Substitutions in a nanobody designed against an M23 family metallopeptidase from Chryseolinea soli

Target sequence: MFLPRFALVLFQEPFSFELNILNRSPYTYKGMMKQIFEVLLTIGIGLAFPQTALAQTCECPIKGGRFKDFNAQSSHHSPEYSAVINSRDTDSVRSILTGKVFRIFTYKYDSQISVLIKVNDTTVVAYRRLFKIFVKEGDILAIGDNFGLAGKNEKGEFEIEFSYHEKLKSINQESILKCEKR

Starting nanobody (VHH, 124 residues): QVQLQESGGGLVQAGGSLRLSCATSTHLNSDYAYAWFRQAPGKEREFVAVLQLDLNLTDYANSVKNRFTISRDNAKNTVYLQMNSLKPEDTAVYYCAATRYFFNLNRLSYYDNWGQGTQVTVSS

A model of the two together, with the target as the first chain:
């Protein structure tokens, strides 16, 4: 059930937000807005004190998802810094960054789907082990957009693989994702 | 599967330049990244450079960075390796290769589609 009442509120946000000037650094702007709210809930003492800039991270691609151990040599589809994210509660996979659906492919040996999102000229994120997708190449995703369903592992749990690439090189994804620890 | 044919190898003095060509059997497209590897006598084949066409991104081995440039000409269905400031340790057979992988493209095991190689010899 979606709630269309938020559409008008979003369009009334400040003009500086719509200029997308701060969108060039997706971790700084949105992370800071959410962290100000969370600081007010966490500290319980100081209300106007923003949470530190050290918390420049993205939400977990699966709400409430948990990191699992990753073997850097587990698969030629799994770069050595891919994150494996597991959930028993939901299969809904959401975009953690604004970007364009750049490439969609299915591996020959399994029917799993991979979706590559181009964030900018040098940054690509990949969501792998998807069961189903609701997007096509060329679609623009905003942060939080549900675009697919996770596949199941042998225990029937929902599971995806996520990787973050800068100039073709994978980087440590656990440092940028707010998923639960193992 | 794309067919690859290298050319442009030869003998050159240290400090000189060569341009290698890799002709492809089909037009250059987003299905492949194209790489150069090299194998010196008695050594394992090693990564040199890669061009990921779909992302329009490149990567280089540290030993050749700022001396070598990978490029393409879509009209000629050709990938190039421009090699400048050549050193005797650049002496090797140079291979063109193609992969459907997107990332971490320096890994030799990602490539199952190879040219026959072209010899580059750099004299002192």
């Amino acid at each position: 059930m979606f709630l269309p009442r938020f559409a008008l509120v979003l369009f009334q946000e400040p003009f500086s937000f719509e200029l997308n000037i701060l969108n060039r650094s997706p971790y700084t702007y949105k992370g800071m807005m959410k962290q100000i709210f969370e600081v007010l809930l966490t500290i319980g003492i100081g209300l106007a004190f923003p949470q530190t800039a050290l918390a420049q991270t993205c939400e977990c691609p699966i709400k409430g998802g948990r990191f699992k151990d990753f073997n850097a040599q587990s698969s030629h589809h799994s770069p050595e810094y891919s994150a494996v994210i597991n959930s028993r509660d939901t299969d809904s996979v959401r975009s953690i960054l604004t970007g364009k659906v750049f490439r969609i492919f299915t591996y020959k040996y399994d029917s799993q789907i991979s979706v590559l999102i181009k964030v900018n000229d040098t940054t690509v994120v990949a969501y792998r082990r998807l069961f189903k997708i609701f997007v096509k190449e060329g679609d623009i995703l905003a942060i939080g957009d549900n675009f697919g369903l996770a596949g199941k592992n042998e225990k029937g749990e929902f599971e995806i693989e996520f990787s973050y690439h800068e100039k073709l090189k994978s980087i440590n994804q656990e440092s940028i994702l707010k998923c639960e620890k193992r | 599967q794309v067919q690859l044919q290298e050319s442009g190898g030869g003998l050159v003095q240290a400090g000189g330049s060569l341009r290698l060509s890799c002709a492809t059997s089909t037009h250059l497209n987003s299905d492949y990244a194209y790489a150069w590897f090299r194998q010196a006598p008695g050594k394992e084949r090693e990564f040199v450079a890669v061009l990921q066409l779909d992302l329009n991104l490149t990567d280089y081995a540290n030993s050749v960075k700022n001396r070598f440039t990978i490029s393409r000409d879509n009209a000629k269905n050709t990938v190039y390796l421009q090699m400048n400031s050549l050193k005797p340790e650049d002496t090797a057979v140079y291979y063109c290769a193609a992969t459907r992988y997107f990332f971490n493209l320096n890994r030799l095991s990602y490539y199952d589609n190879w040219g026959q190689g072209t010899q580059v010899t750099v004299s002192s």

The site on the metallopeptidase is a set of strands and their neighbouring loops. The strands present the hydrophobic residues F102, F105, L116 and V124 beside R103 and H165, and the loops supply T122 and the stretch from K167 to S170. In the starting design, binder D31 in CDR1 and D54 in CDR2 form salt bridges with target R103, and binder D59 forms one with target K169. Binder Q52, L55 and L57 in CDR2 and F102 and F103 in CDR3 provide packing, while binder N104 hydrogen-bonds to target L168 and S170.

Residues are numbered sequentially along each chain, not by an antibody scheme, and both chains happen to have an F102. All structures and binding outcomes here come from prediction rather than measurement. Each trial is compared with the working design, the best up to that point, which is initially the starting nanobody.

Trial 1. The substitution L55->W replaces a CDR2 leucine that packs against target F102 and V124. The variant has decreased predicted affinity relative to the working design. It cannot be placed reliably on the target, so no contacts can be assigned to the tryptophan. The indole is probably too bulky for the space that leucine fills, and L55 is kept.

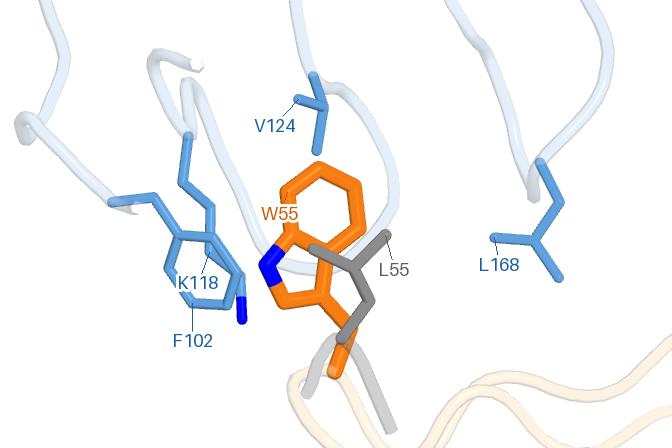
Binder L55->W beside target F102, V124 and L168, with the old side chain in gray, the new one in orange and target residues in blue. These views use one predicted model apiece and draw its polar contacts as dashes; the discussion ignores those that don't recur across predictions.

Trial 2. L57->I alters a CDR2 leucine that rests on target T122, K167 and L168. This substitution is expected to weaken the complex, and no dependable binding mode emerges. Isoleucine matches leucine in size and hydrophobicity but branches closer to the backbone, which suggests that shape matters here. L57 is kept.

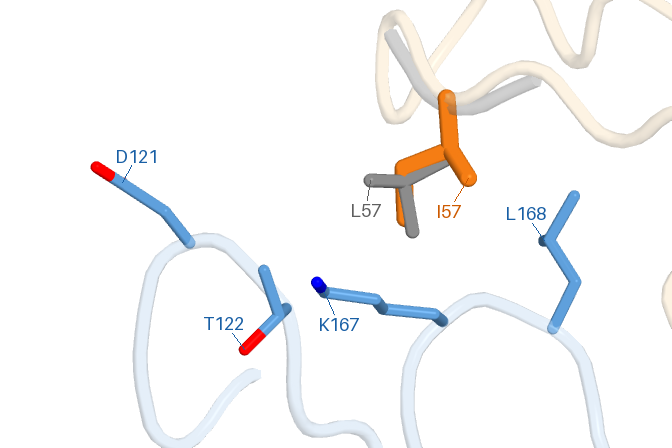
Binder L57->I with target T122, K167 and L168.

Trial 3. F103->L removes a CDR3 ring that lies against target L116, V124, H165 and L168. The predicted verdict is an impaired binder, whose position on the target is uncertain. Leucine is still hydrophobic, but it may be unable to span these residues as a broad, flat ring does. Binder F103 stays.

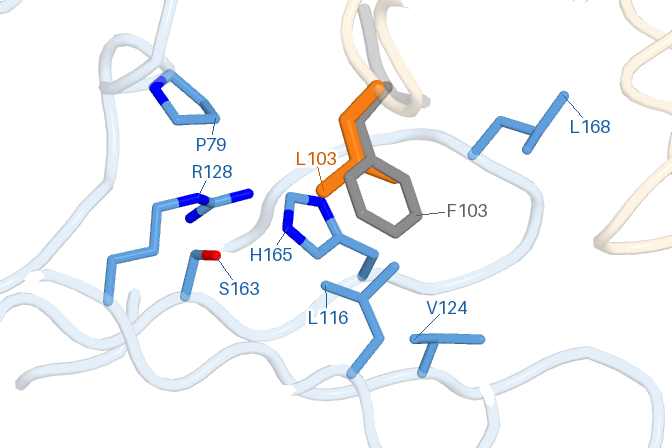
Binder F103->L among target L116, V124, H165 and L168.

Trial 4. S30->Y in CDR1 is combined with Y101->T and N104->L in CDR3. Binder S30 only grazes target R103, and Y101 only grazes target H76 and H77, whereas N104 hydrogen-bonds to target S170 and, backbone to backbone, to L168. Together the substitutions compromise predicted affinity, and they are discarded. The complex is too uncertain to show new contacts. Loss of a polar partner for target S170 is a plausible cause, but the three effects cannot be separated.

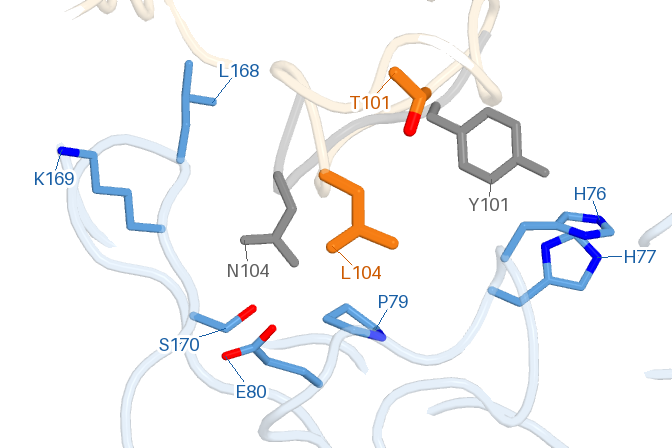
Binder N104->L and Y101->T with target H76, H77, L168 and S170.

Trial 5. S30->G removes the CDR1 side chain at the fringe of target R103. Modelled affinity is decreased relative to the working design, with no well-defined complex, and the serine is retained. So slight a contact does not explain the result, although glycine may make the loop too flexible.

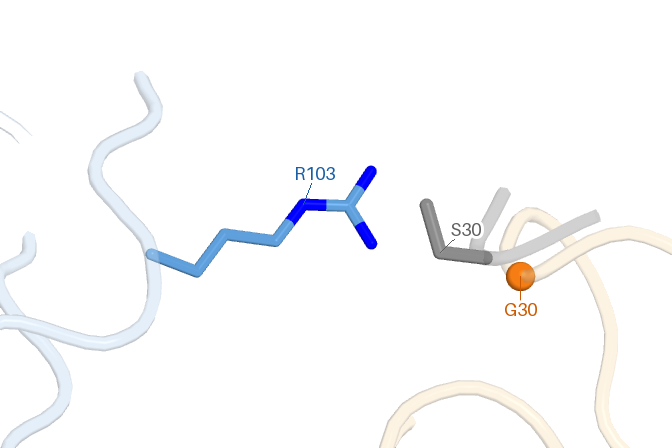
Binder S30->G near target R103.

Trial 6. L55->F puts a phenyl ring in place of the CDR2 leucine that touches target F102 and V124. The change is expected to weaken the complex and is not adopted. As with tryptophan, the nanobody has no reliable placement. Both results suggest that this position, at least in the starting arrangement, suits an aliphatic side chain better than a larger, rigid ring.

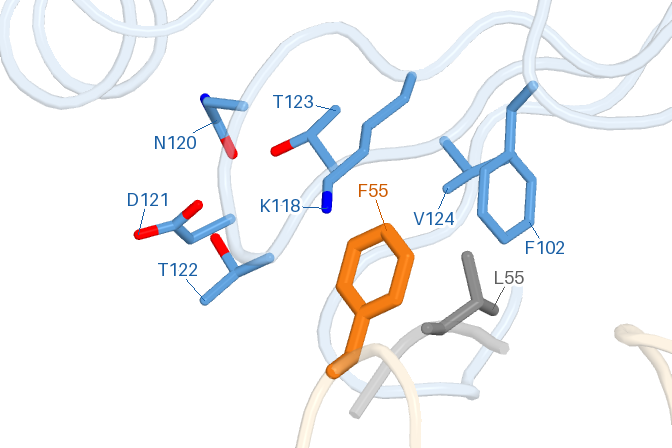
Binder L55->F with target F102, K118, T122 and V124.

Trial 7. S30->L in CDR1 is combined with D54->E and N56->D in CDR2. Binder S30 brushes target R103, D54 forms a salt bridge with that arginine and packs against target F102, and N56 has no persistent contact. The predicted verdict is an improved binder, which becomes the working design. The nanobody shifts on the site. Its E54 now forms a salt bridge with target R128, makes a backbone hydrogen bond with R103 and lies against F105 and L116. Binder L30 only skims target R103 and F105, and binder D56 only skims target F102, R103 and K118. Elsewhere, binder L53 gains a backbone hydrogen bond with target R103, L55 moves from target F102 to H165, L57 reaches target V124, and binder F102 leaves target F105 and L116. The extra methylene of glutamate may let it cross the hydrophobic strand surface to reach R128, but this trial does not isolate any one substitution.

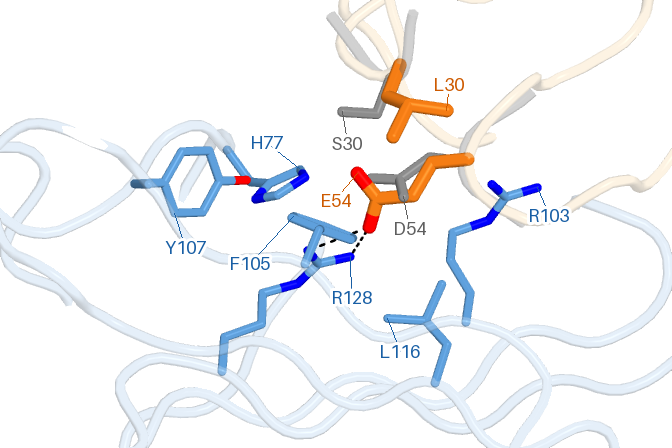
Binder D54->E and S30->L with target R103, F105, L116 and R128.

Trial 8. L57->N in CDR2 is combined with R100->D and F102->V in CDR3. Binder L57 sits against target T122, V124 and L168, R100 lightly touches target H76, and binder F102 now contacts target H77, Y81 and H165. The combination severely compromises predicted affinity, gives no trustworthy complex and is discarded. It makes a buried-type hydrophobic side chain polar, reverses a charge and removes a ring, and any of these could contribute.

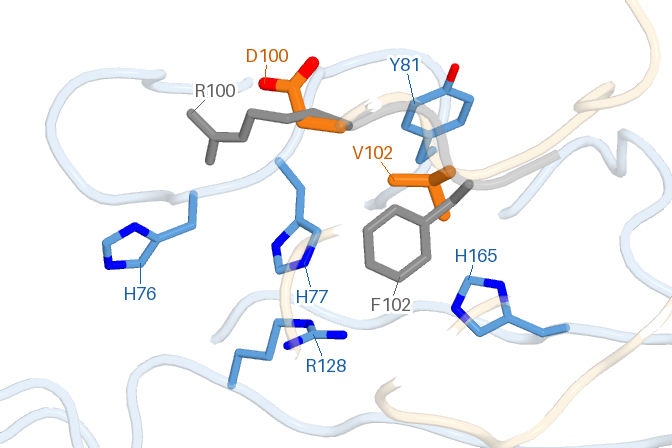
Binder F102->V and R100->D with target H76, H77, Y81 and H165.

Trial 9. R100->N changes only the CDR3 arginine that lightly touches target H76. The variant has greatly decreased predicted affinity, and its binding mode is unresolved. The marginal contact does not account for so large a loss. Arginine may instead support the shape or charge balance of CDR3, and it is kept.

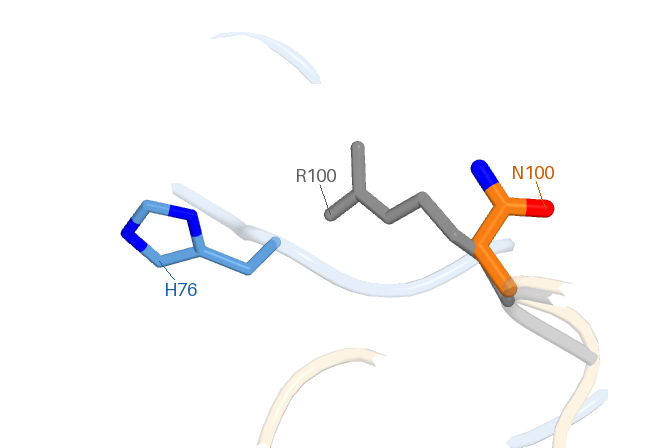
Binder R100->N near target H76.

Trial 10. N104->I replaces the CDR3 asparagine whose backbone hydrogen-bonds to that of target L168. This is expected to weaken the complex greatly, and no new contacts can be assigned with confidence. Although the bond belongs to the main chain, a hydrophobic, beta-branched side chain may disturb its geometry or fit poorly beside target S170. The working design is unchanged.

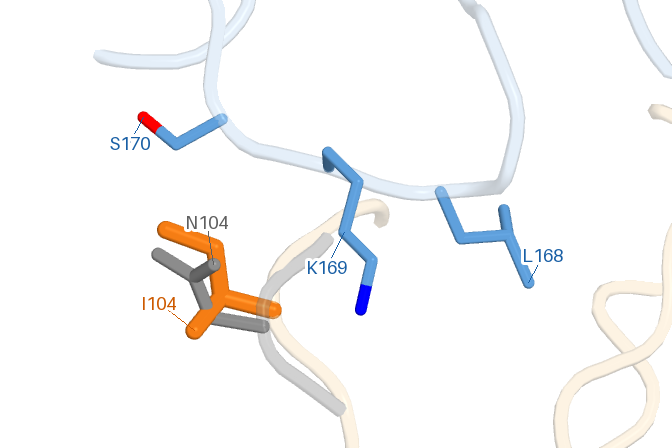
Binder N104->I with target L168, K169 and S170.

Trial 11. F102->Q exchanges the CDR3 ring that contacts target H77, Y81 and H165 for a polar amide. The computed verdict is an improved binder, and Q102 joins the working design. The glutamine packs against target Y81 alone, so added contacts do not explain the gain. Since this position no longer faces target F105 and L116, a flexible polar side chain may suit its more polar surroundings better.

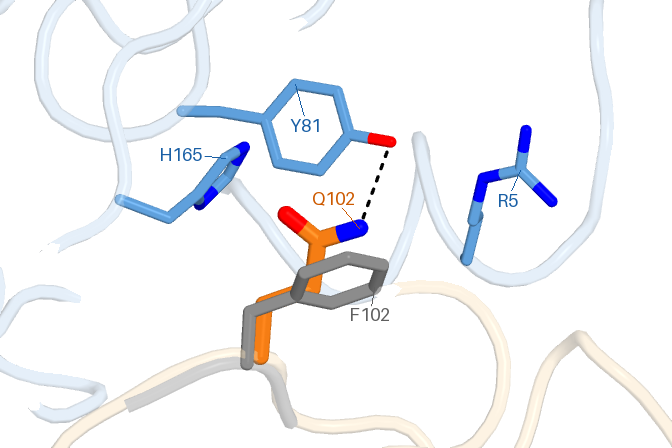
Binder F102->Q with target Y81 and H165.

Trial 12. E54->Y replaces the CDR2 glutamate that pairs with target R128, lies on F105 and L116 and makes a backbone hydrogen bond with R103. The substitution sharply compromises modelled affinity, so E54 stays. The nanobody shifts, yet tyrosine preserves the packing and the backbone bond, while the salt bridge to R128 becomes a hydrogen bond. This points to the negative charge as an important feature, although the bulk of the ring may also cost something.

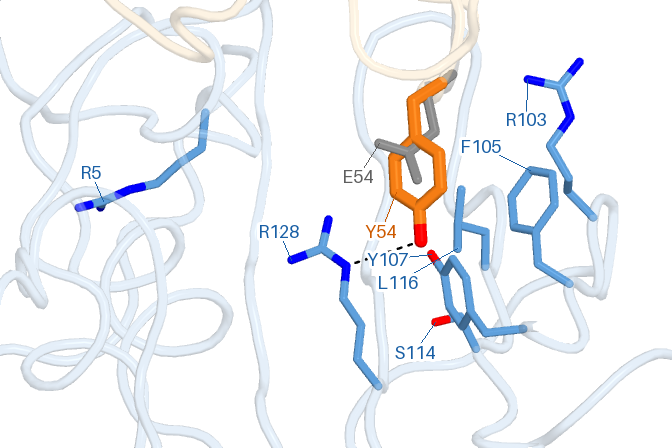
Binder E54->Y with target R103, F105, L116 and R128.

Trial 13. D31->L alters a CDR1 aspartate that paired with target R103 at the start but has no stable target contact in the working design. Predicted affinity is greatly decreased, and the variant has no reliable position on the target. Direct contacts offer no explanation. The aspartate may maintain the loop or complement the basic residues of the site from a distance, and it is retained.

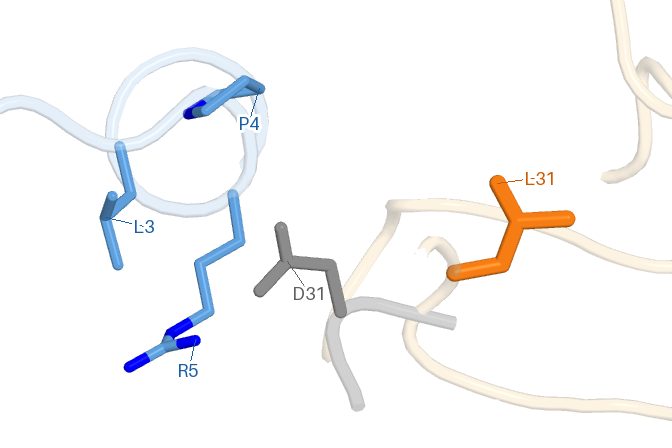
Binder D31->L with target L3, P4 and R5.

Trial 14. E54->L places an aliphatic side chain at the CDR2 position that engages target R103, F105, L116 and R128. It is expected to weaken the complex greatly and is not adopted. Leucine packs against target F102 and R103 instead, and the nanobody moves. Contacts of the starting design return, joining binder D31 to target R103, L55 to target F102 and L57 to target K167. Binder L55 loses target H165, and D56 loses the salt bridge and backbone hydrogen bond that it makes with target K118 in the working design. Together with the tyrosine result, this suggests that the charge pair with target R128 anchors the preferred arrangement.

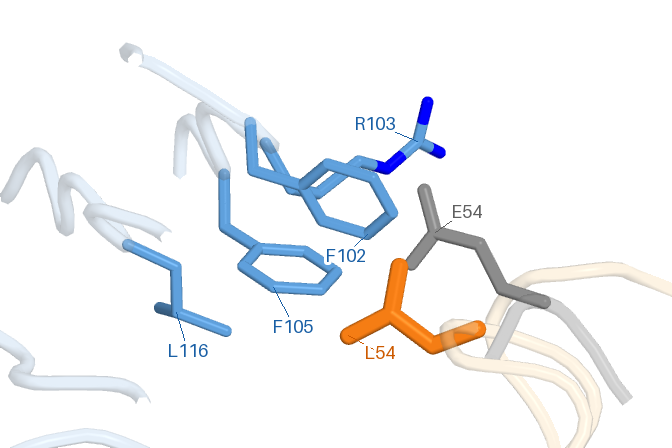
Binder E54->L with target F102, R103, F105 and L116.

Trial 15. Y110->S shortens a CDR3 tyrosine that has no persistent contact with the target. The predicted verdict is an impaired binder, and Y110 is kept. Serine makes no lasting contact either, but binder F103 loses its packing against target S170, and binder N104 loses its backbone bond with target L168. The tyrosine therefore seems to act indirectly, perhaps by bracing CDR3.

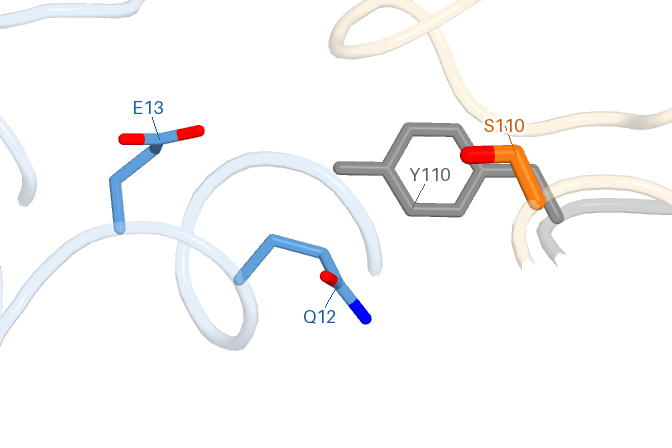
Binder Y110->S with target Q12 and E13.

Trial 16. N104->D turns the amide into a carboxylate at the CDR3 position that bonds backbone to backbone with target L168. The substitution boosts predicted affinity and enters the working design. Aspartate keeps that bond, packs against target S170 and hydrogen-bonds to both its backbone and its side chain. Binder F103 gains contact with target H165 and loses target E80, while binder Q102 leaves target Y81. A carboxylate is a strong hydrogen-bond acceptor, so it probably holds the serine more firmly than asparagine does, in a way that isoleucine and leucine cannot.

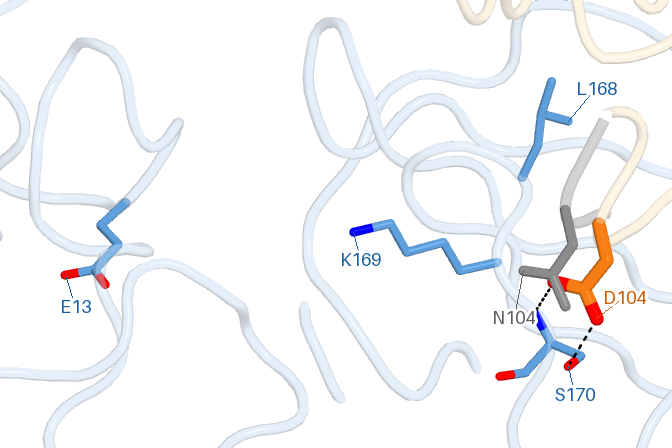
Binder N104->D with target L168, K169 and S170.

The best design overall carries S30->L, D54->E, N56->D, F102->Q and N104->D, and it is predicted to be a far better binder than the starting nanobody. Its interface is modelled with confidence, although binder framework residue R72 lies close to the like charge of target R103.

Final sequence: QVQLQESGGGLVQAGGSLRLSCATSTHLNLDYAYAWFRQAPGKEREFVAVLQLELDLTDYANSVKNRFTISRDNAKNTVYLQMNSLKPEDTAVYYCAATRYQFDLNRLSYYDNWGQGTQVTVSS

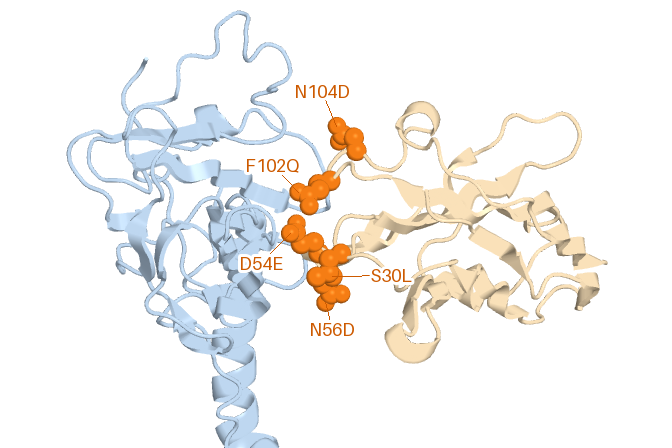
The whole final complex, with the target in pale blue, the binder in pale orange and the side chains that differ from the start as orange spheres.

Against this target, the predictions favor a binder with two acidic anchors and hydrophobic packing between them. Glutamate at binder position 54 lies across target F105 and L116 to pair with R128, while binder positions 53 and 54 make backbone hydrogen bonds with target R103. Aspartate at binder position 104 fastens CDR3 to target L168 and S170. For packing, the favored residues are leucine at 55 against target H165, leucine at 57 against target T122, V124 and L168, and phenylalanine at 103 against target Y81, H165, K169 and S170, although single substitutions at these three positions were tried only in the starting arrangement. At binder position 102, glutamine is preferred to phenylalanine and ends up against target H165.

The predictions disfavor tyrosine or leucine in place of the charge at binder position 54, aromatic rings at 55, isoleucine at 57, leucine at 103, a hydrophobic side chain at 104 and glycine at 30. They also favor keeping binder D31, R100 and Y110, the last of which hydrogen-bonds to target Y81 in the final complex. Each has little or no target contact when it is substituted, yet each replacement lowers predicted affinity, so a residue with few contacts is not necessarily free to change.